Client: How does a small helical binder grip a site where aromatic and aliphatic side chains lie among charges and exposed backbone? The target is adenylosuccinate synthase from an unclassified Methylophilus, possibly just one domain, and the binder has 63 residues.

Target: MDHKTLTELGVKWLKRPNSQGGHGCIVAARELRSGWDGEIPDAIGFRINANAVISIVLEAKATRADFLADKHKKHRTAGMGRYRYYICPTDLIKPEELPEKWGLIYANERGHLKVVAGPASKIKDGYVKYNEALRADMFEPDCDREQWLLVRLLSRVGDVEQMNEWIKESKRQATRYLTENIKLKEDLKNRNLELMQLKLSQKDPTMFNERGVLKRHEREEKAS

Starting binder: SIEKLDKMIALLGDDPKKAEKLAKKIKKRVKDPEERKELKEAAMGMYNFTGDKSLKILSARLK

Structure prediction before any mutation:
Amino acid sequence: MDHKTLTELGVKWLKRPNSQGGHGCIVAARELRSGWDGEIPDAIGFRINANAVISIVLEAKATRADFLADKHKKHRTAGMGRYRYYICPTDLIKPEELPEKWGLIYANERGHLKVVAGPASKIKDGYVKYNEALRADMFEPDCDREQWLLVRLLSRVGDVEQMNEWIKESKRQATRYLTENIKLKEDLKNRNLELMQLKLSQKDPTMFNERGVLKRHEREEKAS
Amino acid sequence: SIEKLDKMIALLGDDPKKAEKLAKKIKKRVKDPEERKELKEAAMGMYNFTGDKSLKILSARLK
């Protein structure tokens, strides 16, 4: 399982509700551009709880060499994420090898995830155990860098006001097309009626008035 | 003990029907006011972590 697949699974997990074994993030992203000072995580999710923004970082390790190299980096704990997890293929990293406060997620060959360490692994054990894990494994993230990253993520959408105007215009267009479709269907129905009347007039002219409309339809013509 | 009920609270999520059923179950099985208070606090604690409104409602129903 490659690094890209792990990060894709990780983003889905970040958004998954806590009750379903995820972290309940309302936004999550991967393929974060590098080129600024400091490390950028492989994936990050954010959630809002009461008055707090909570960040969760994932680091994907497809090979043991990548894990061992990352384990020795001096700066990884000064970065982003209130909660931090490795995600790797099943058994690639053992729980006892984890740096302090880091969680662990296994991905199997079918893309199923199992949380084997960290706060999300404790929610099934009840509130007391979950709360203990949340407090024990909490980092102090660099909030300025997280804000910087959030602004970059928002900029991928472009101008929010332009996006809103585009949505409004798209809805107006959809309504116009629906209205036109209804009108075209009515026109087609009317054309088919006219064709039927013409065919009947060629076979039996006495069934029609002096304008070529079936006599039984004469009331409808006068009402229009 | 109330440990099983605490686990059910932690996994409740945002499910109003399960929250109502769980509230009735707790009121029926847990008569000790202090144990009810612990479960009420667990529901509110989970609400503070997850934001699921069913947990806040459950906490309010446990008196």
């Amino acid at each position: 399982m490659d690094h890209k697949t792990l990060t894709e699974l990780g983003v889905k997990w970040l958004k998954r509700p806590n009750s379903q074994g995820g972290h309940g993030c309302i936004v999550a992203a991967r393929e974060l551009r590098s080129g600024w000072d400091g490390e950028i995580p492989d994936a990050i999710g954010f959630r809002i709880n009461a008055n707090a923004v909570i960040s969760i970082v994932l680091e994907a390790k497809a090979t043991r060499a990548d894990f061992l190299a990352d384990k020795h980096k001096k700066h990884r704990t000064a970065g982003m994420g209130r909660y931090r997890y490795y995600i790797c293929p099943t058994d690639l990293i053992k729980p006892e090898e984890l740096p302090e406060k880091w969680g662990l997620i296994y991905a199997n060959e079918r893309g199923h995830l199992k949380v084997v360490a960290g706060p999300a692994s404790k929610i099934k054990d009840g509130y007391v155990k979950y709360n203990e894990a949340l407090r024990a494994d909490m980092f102090e993230p660099d909030c300025d860098r997280e804000q910087w990253l959030l602004v970059r993520l928002l900029s991928r959408v472009g101008d929010v006001e332009q996006m809103n105007e585009w949505i409004k215009e798209s809805k107006r267009q959809a309504t116009r097309y629906l209205t036109e479709n209804i009108k075209l269907k009515e026109d087609l129905k009317n054309r088919n009626l006219e064709l039927m009347q013409l065919k009947l007039s060629q076979k039996d002219p006495t069934m029609f008035n002096e304008r070529g409309v079936l006599k039984r339809h004469e009331r409808e013509e006068k009402a229009s | 003990s109330i440990e099983k009920l605490d686990k059910m609270i932690a996994l409740l999520g945002d499910d109003p029907k399960k929250a109502e059923k769980l509230a009735k179950k707790i009121k029926k099985r847990v008569k000790d006011p202090e144990e009810r208070k612990e479960l009420k606090e667990a529901a509110m604690g989970m609400y503070n972590f997850t934001g699921d409104k069913s947990l806040k409602i459950l906490s309010a129903r446990l008196k």

Consultant: It has to cover the greasy parts while leaving polar groups with partners or water. All structures and outcomes here are model predictions, so experiments might show something different.

At the start, the binder's first helix places D6, K7, A10 and L11 along target residues I123 to Y127. Its third helix brings A42, M46 and F49 against target Y127, with T50 beside target N18. Each round is compared with the parent sequence, the best design so far.

Client: What does L11K+T50R do?

Consultant: The predicted effect is strongly negative. Binder L11 lies against target I123 and K124, and binder T50 against target N18, but the variant has no reliable placement. Adding positive charges near target K124 and R47 may be unfavorable, though the mutations cannot be judged separately.

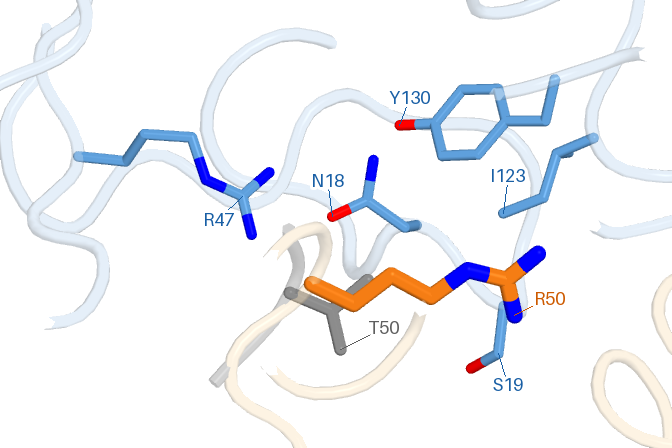
T50R overlaid on the parent pose near target N18, S19 and R47, with the old side chain gray, the new one orange and target residues blue. Here and below, any dashes link polar atoms that lie close in one sampled model; the text goes by what most predictions agree on, which may be fewer bonds.

Client: And D6V+L11F+G45S?

Consultant: This is expected to be a much weaker binder, with no dependable pose. Binder D6 hydrogen-bonds to the backbone of target Y127, which a valine side chain cannot do. The other mutations add bulk, at binder 11 beside target I123 and at binder 45, which skims target Y127. Any of them could be responsible.

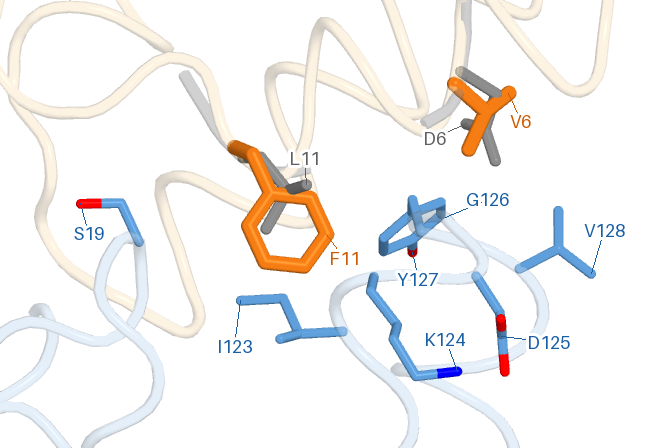
D6V and L11F overlaid on the parent pose beside target I123 to V128.

Client: How does A42V+F49R fare?

Consultant: It is expected to hurt badly, and the complex becomes uncertain. Binder F49 covers target Y127, Y130, N131 and L134, while its backbone hydrogen-bonds to target R47. An arginine there might repel R47, and valine at binder 42 might crowd the neighboring target Y127.

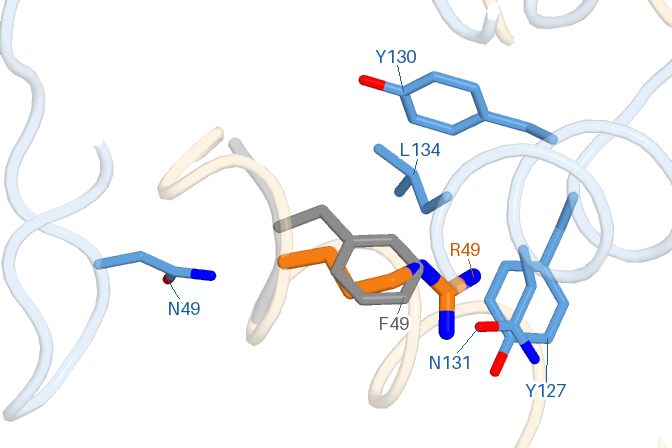
F49R overlaid on the parent pose near target Y127, Y130 and L134.

Client: What about Y47M+F49Q?

Consultant: That gives a far poorer predicted binder, without a trustworthy pose. Binder Y47 has no lasting target contact, although it could support the fold. Glutamine at binder 49 gives up the ring's contact with the target tyrosines, perhaps with nothing to compensate.

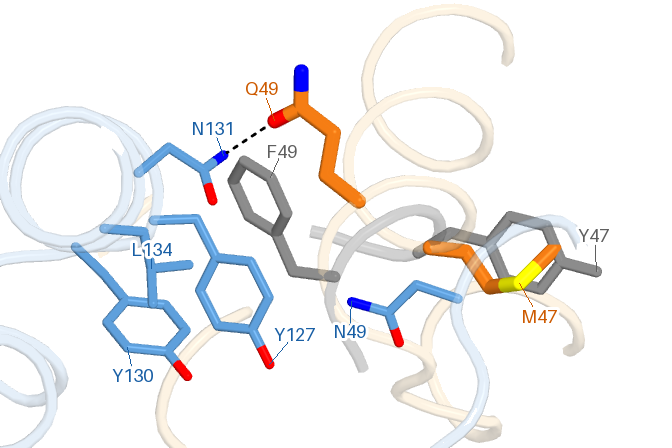
F49Q and Y47M, with target Y127, Y130 and L134.

Client: What happens with D6E+T50F?

Consultant: The predicted effect is sharply negative, leaving the placement unresolved. Glutamate keeps the charge of binder D6, but its extra length may spoil the hydrogen bond to the target Y127 backbone. Phenylalanine at binder 50 could also be too large beside polar target N18.

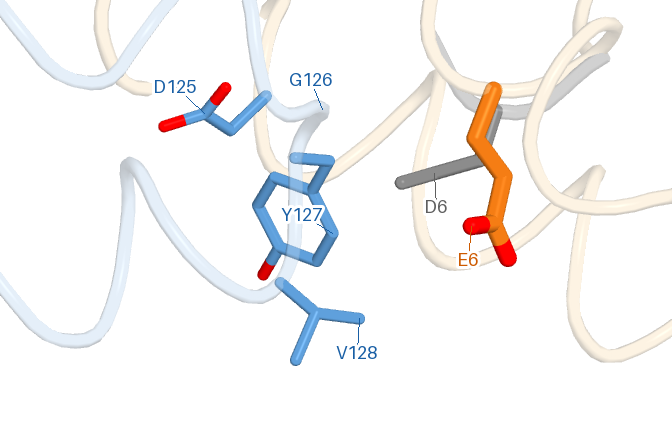
D6E overlaid on the parent pose beside target G126, Y127 and V128.

Client: And F49E+D52E?

Consultant: The pair is expected to help, and becomes the parent sequence. Binder E49 loses the ring's contacts with target Y127, Y130 and N131, but keeps target L134 and the backbone hydrogen bond to target R47. It also forms a salt bridge with that arginine. In a binder loop, E52 just reaches target P17, whereas D52 has no steady partner. The salt bridge is the likeliest explanation, although the two mutations arrive together.

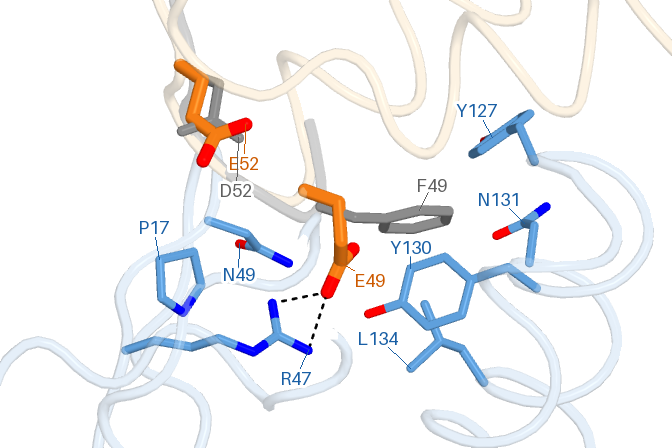
F49E and D52E, with target P17, R47 and L134.

Client: Where does D6T+M8D+A42G lead?

Consultant: To a much poorer predicted binder that lacks a convincing pose. In the parent, binder D6 hydrogen-bonds to the backbones of target Y127 and V128, and binder A42 touches target Y127. Both contacts could be disturbed. Binder M8 has no regular target partner.

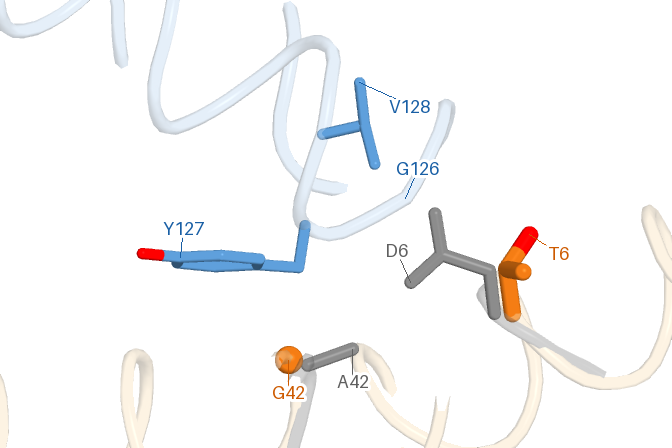
D6T and A42G overlaid on the parent pose near target G126, Y127 and V128.

Client: What is the outcome of A10F+M46R+E49D?

Consultant: A far weaker binder is expected, and no clear complex emerges. Binder A10 sits against target G126, where a ring may not fit. Arginine replaces binder M46 with a charge against target Y127 and Y130, and aspartate at binder 49 may be too short for the salt bridge to target R47.

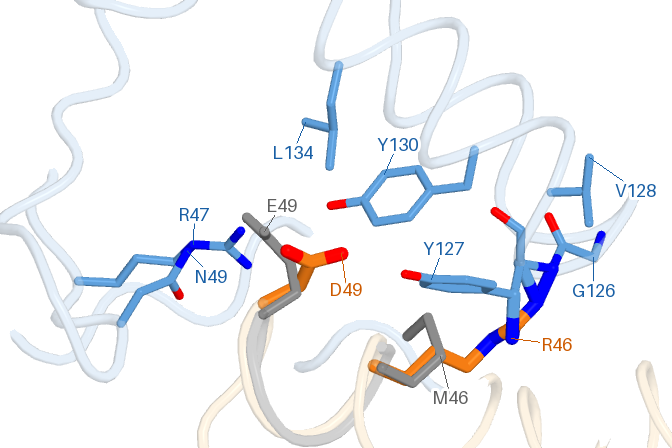
E49D and M46R, with target R47, Y127 and Y130.

Client: How about K7R+L11K+A42R?

Consultant: The predicted effect is negative, though the binder still has a pose. Binder R7 keeps the contact with target D125, and binder R42 touches target Y127 and V128. Binder K11 only brushes target K124, whereas leucine contacts target S19, I123 and K124.

Binder E52 gains hydrogen bonds to target S19, but other links go: binder D6 to target V128, binder A10 to target G126, and a backbone bond from binder N48 to target A50. The first helix seems less well seated.

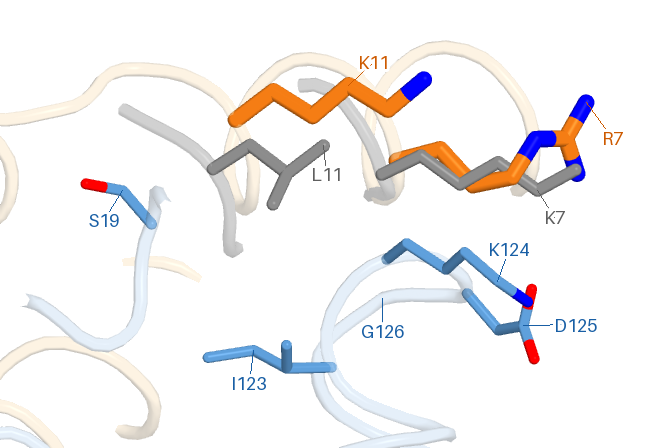
K7R and L11K beside target I123, K124 and D125.

Client: What does D6S+G45A+E52D give?

Consultant: It is expected to hurt considerably, and the docking is unreliable. Serine may not reproduce the bonds from binder D6 to the target backbone. Alanine at binder 45 adds a methyl near target Y127, and aspartate at binder 52 shortens the reach toward target P17. Their separate effects are unknown.

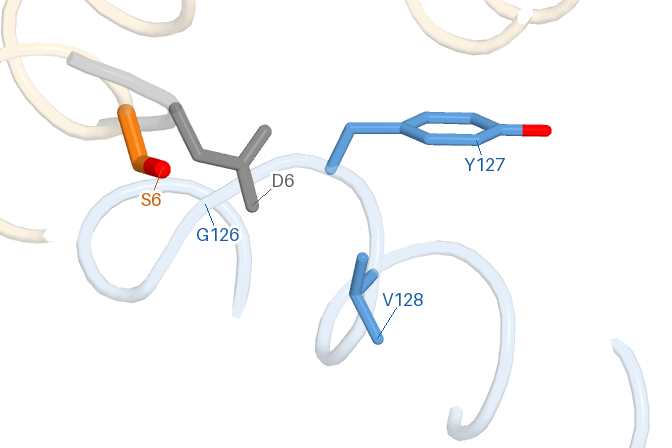
D6S overlaid on the parent pose near target G126, Y127 and V128.

Client: And E3D+D6T?

Consultant: This is a markedly poorer predicted binder, with no settled placement. Binder E3 makes no consistent target contact, so suspicion falls on replacing binder D6, which bonds to target Y127 and V128. An effect of E3D on the helix remains possible.

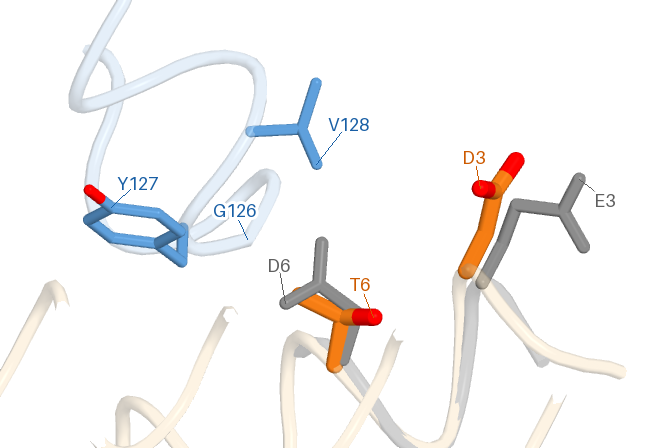
D6T and E3D overlaid on the parent pose beside target Y127 and V128.

Client: What about D6T+A42G?

Consultant: The predicted effect is heavily negative, again without a credible pose. Both mutations alter binder residues that touch target Y127. The similar result in the seventh round shows that this pair fares poorly with or without M8D.

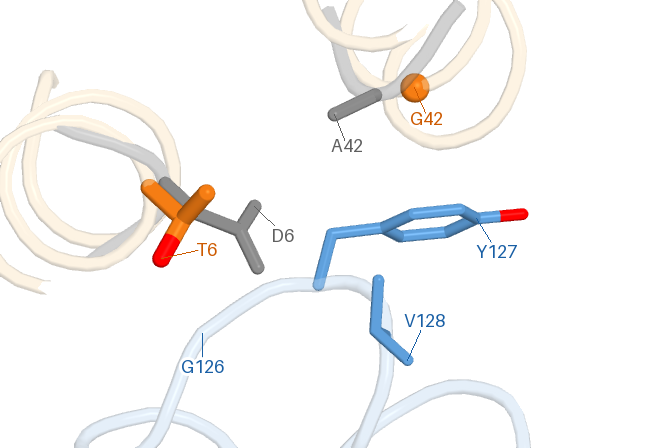
D6T and A42G overlaid on the parent pose around target Y127.

Client: How does M8D+A42G compare?

Consultant: It is expected to be a stronger binder, and both mutations join the parent sequence. Binder D8, like methionine, has no steady target contact, and binder G42 only grazes target Y127. Binder I9 and A10 now meet that tyrosine, and binder K7 meets target G126. Binder L11 loses target S19, and binder E49 loses some close contact with target R47 but keeps the salt bridge.

Removing the methyl may let Y127 settle against the first helix, although M8D could contribute. This variant differs from the seventh round's only in keeping D6, so D6T is the liability in that setting.

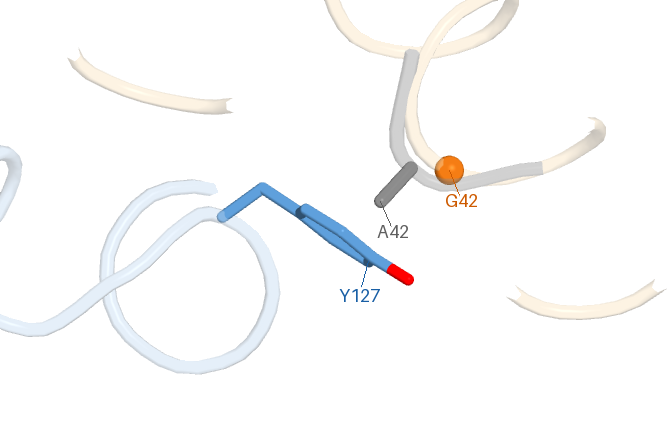
A42G beside target Y127.

Client: What follows from D6T+N48Q+L55N?

Consultant: A better predicted binder, which becomes the parent sequence. Binder T6 touches target Y127 and forms a backbone-to-backbone hydrogen bond with it, while the link to target V128 goes. Binder Q48 rests against target A50 and makes another backbone-to-backbone bond, where N48 only skims target N49 and A50. Position 55, in the binder's fourth helix, has no lasting target contact before or after.

This is the seventh round's variant plus N48Q+L55N, so one or both of those make the difference. The attachment at target A50 may be what makes threonine acceptable.

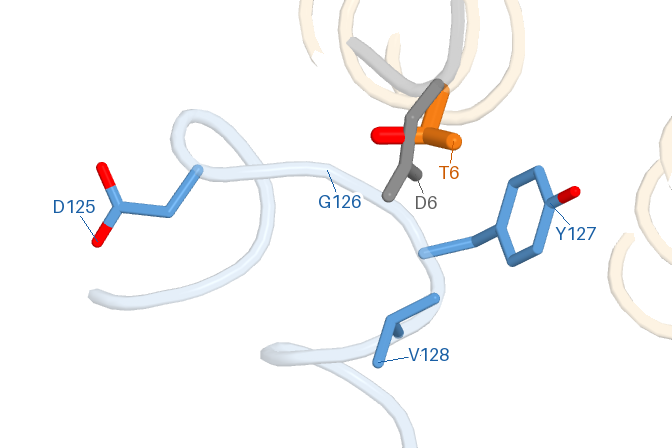
D6T beside target D125, G126, Y127 and V128.

Client: What does K7E+L11Q do?

Consultant: The predicted effect is very negative, and the pose becomes doubtful. Binder K7 lies against target D125 and G126, so glutamate would bring like charges together. Glutamine at binder 11 puts a polar group where leucine meets target I123 and K124. Either could unseat the helix.

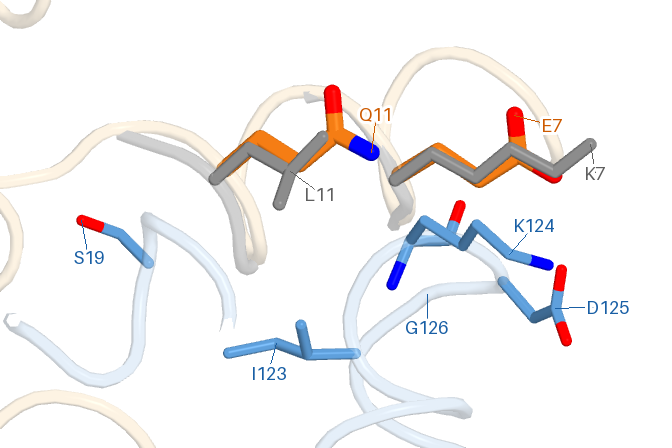
K7E and L11Q overlaid on the parent pose near target I123, K124 and D125.

Client: And A10S+M46Y?

Consultant: A much weaker binder is expected, with no secure placement. Binder A10 fits against target G126 and Y127, where a hydroxyl might lack a partner. Binder M46 lies among target I123, Y127 and Y130, and a rigid tyrosine may not fit where flexible methionine does.

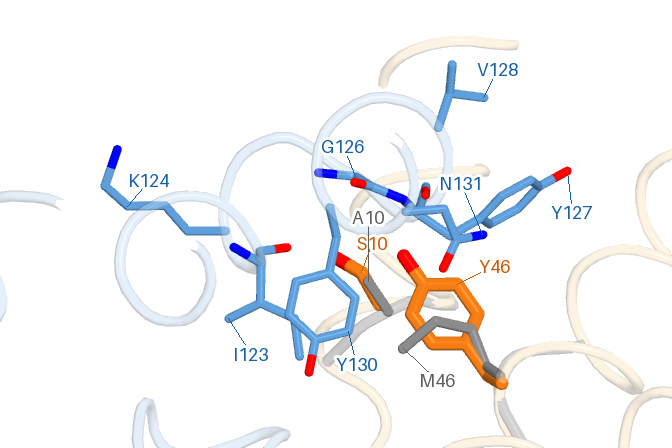
M46Y and A10S overlaid on the parent pose near target I123, Y127 and Y130.

Client: Which design comes out best overall?

Consultant: The one from the fourteenth round, carrying D6T+M8D+A42G+N48Q+F49E+D52E+L55N. It is a far better predicted binder than the start, and its modelled interface is confident.

Final binder: SIEKLTKDIALLGDDPKKAEKLAKKIKKRVKDPEERKELKEGAMGMYQETGEKSNKILSARLK

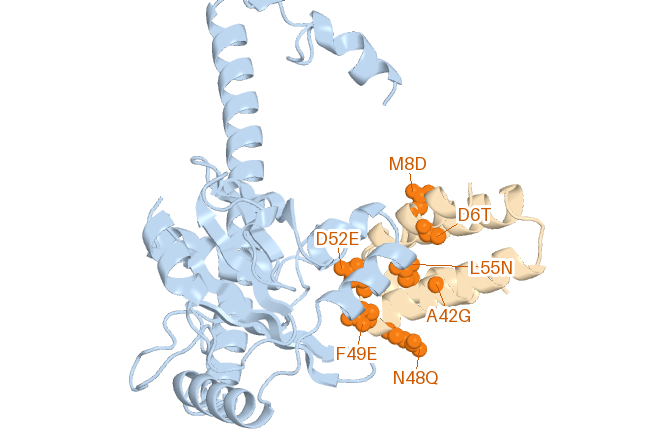
The final complex, with the target pale blue, the binder pale orange and side chains that differ from the start as orange spheres.

Client: So what does this target want from a binder?

Consultant: The predictions favor a close fit around target Y127. Binder T6, I9, A10 and M46 touch it, binder E38 adds a hydrogen bond involving backbone, and glycine at binder 42 appears to leave it room. Position 10 seems to suit a small nonpolar side chain and 46 a flexible nonpolar one. Alongside, they favor leucine at binder 11 against target I123 and a positive residue at binder 7 near target D125.

The other side of the interface is more polar. Binder E49 pairs with target R47 and hydrogen-bonds to target N49, binder Q48 bonds to the backbone of target A50, and binder T50 touches target N18. Binder E52 hydrogen-bonds to target N18 and S19.

The predictions argue against bulk at binder 10, 45 or 50, and against replacing L11, M46 or E49, though all that evidence comes from combined mutations. At binder 6 they favor keeping aspartate unless threonine comes with the other mutations of the final design.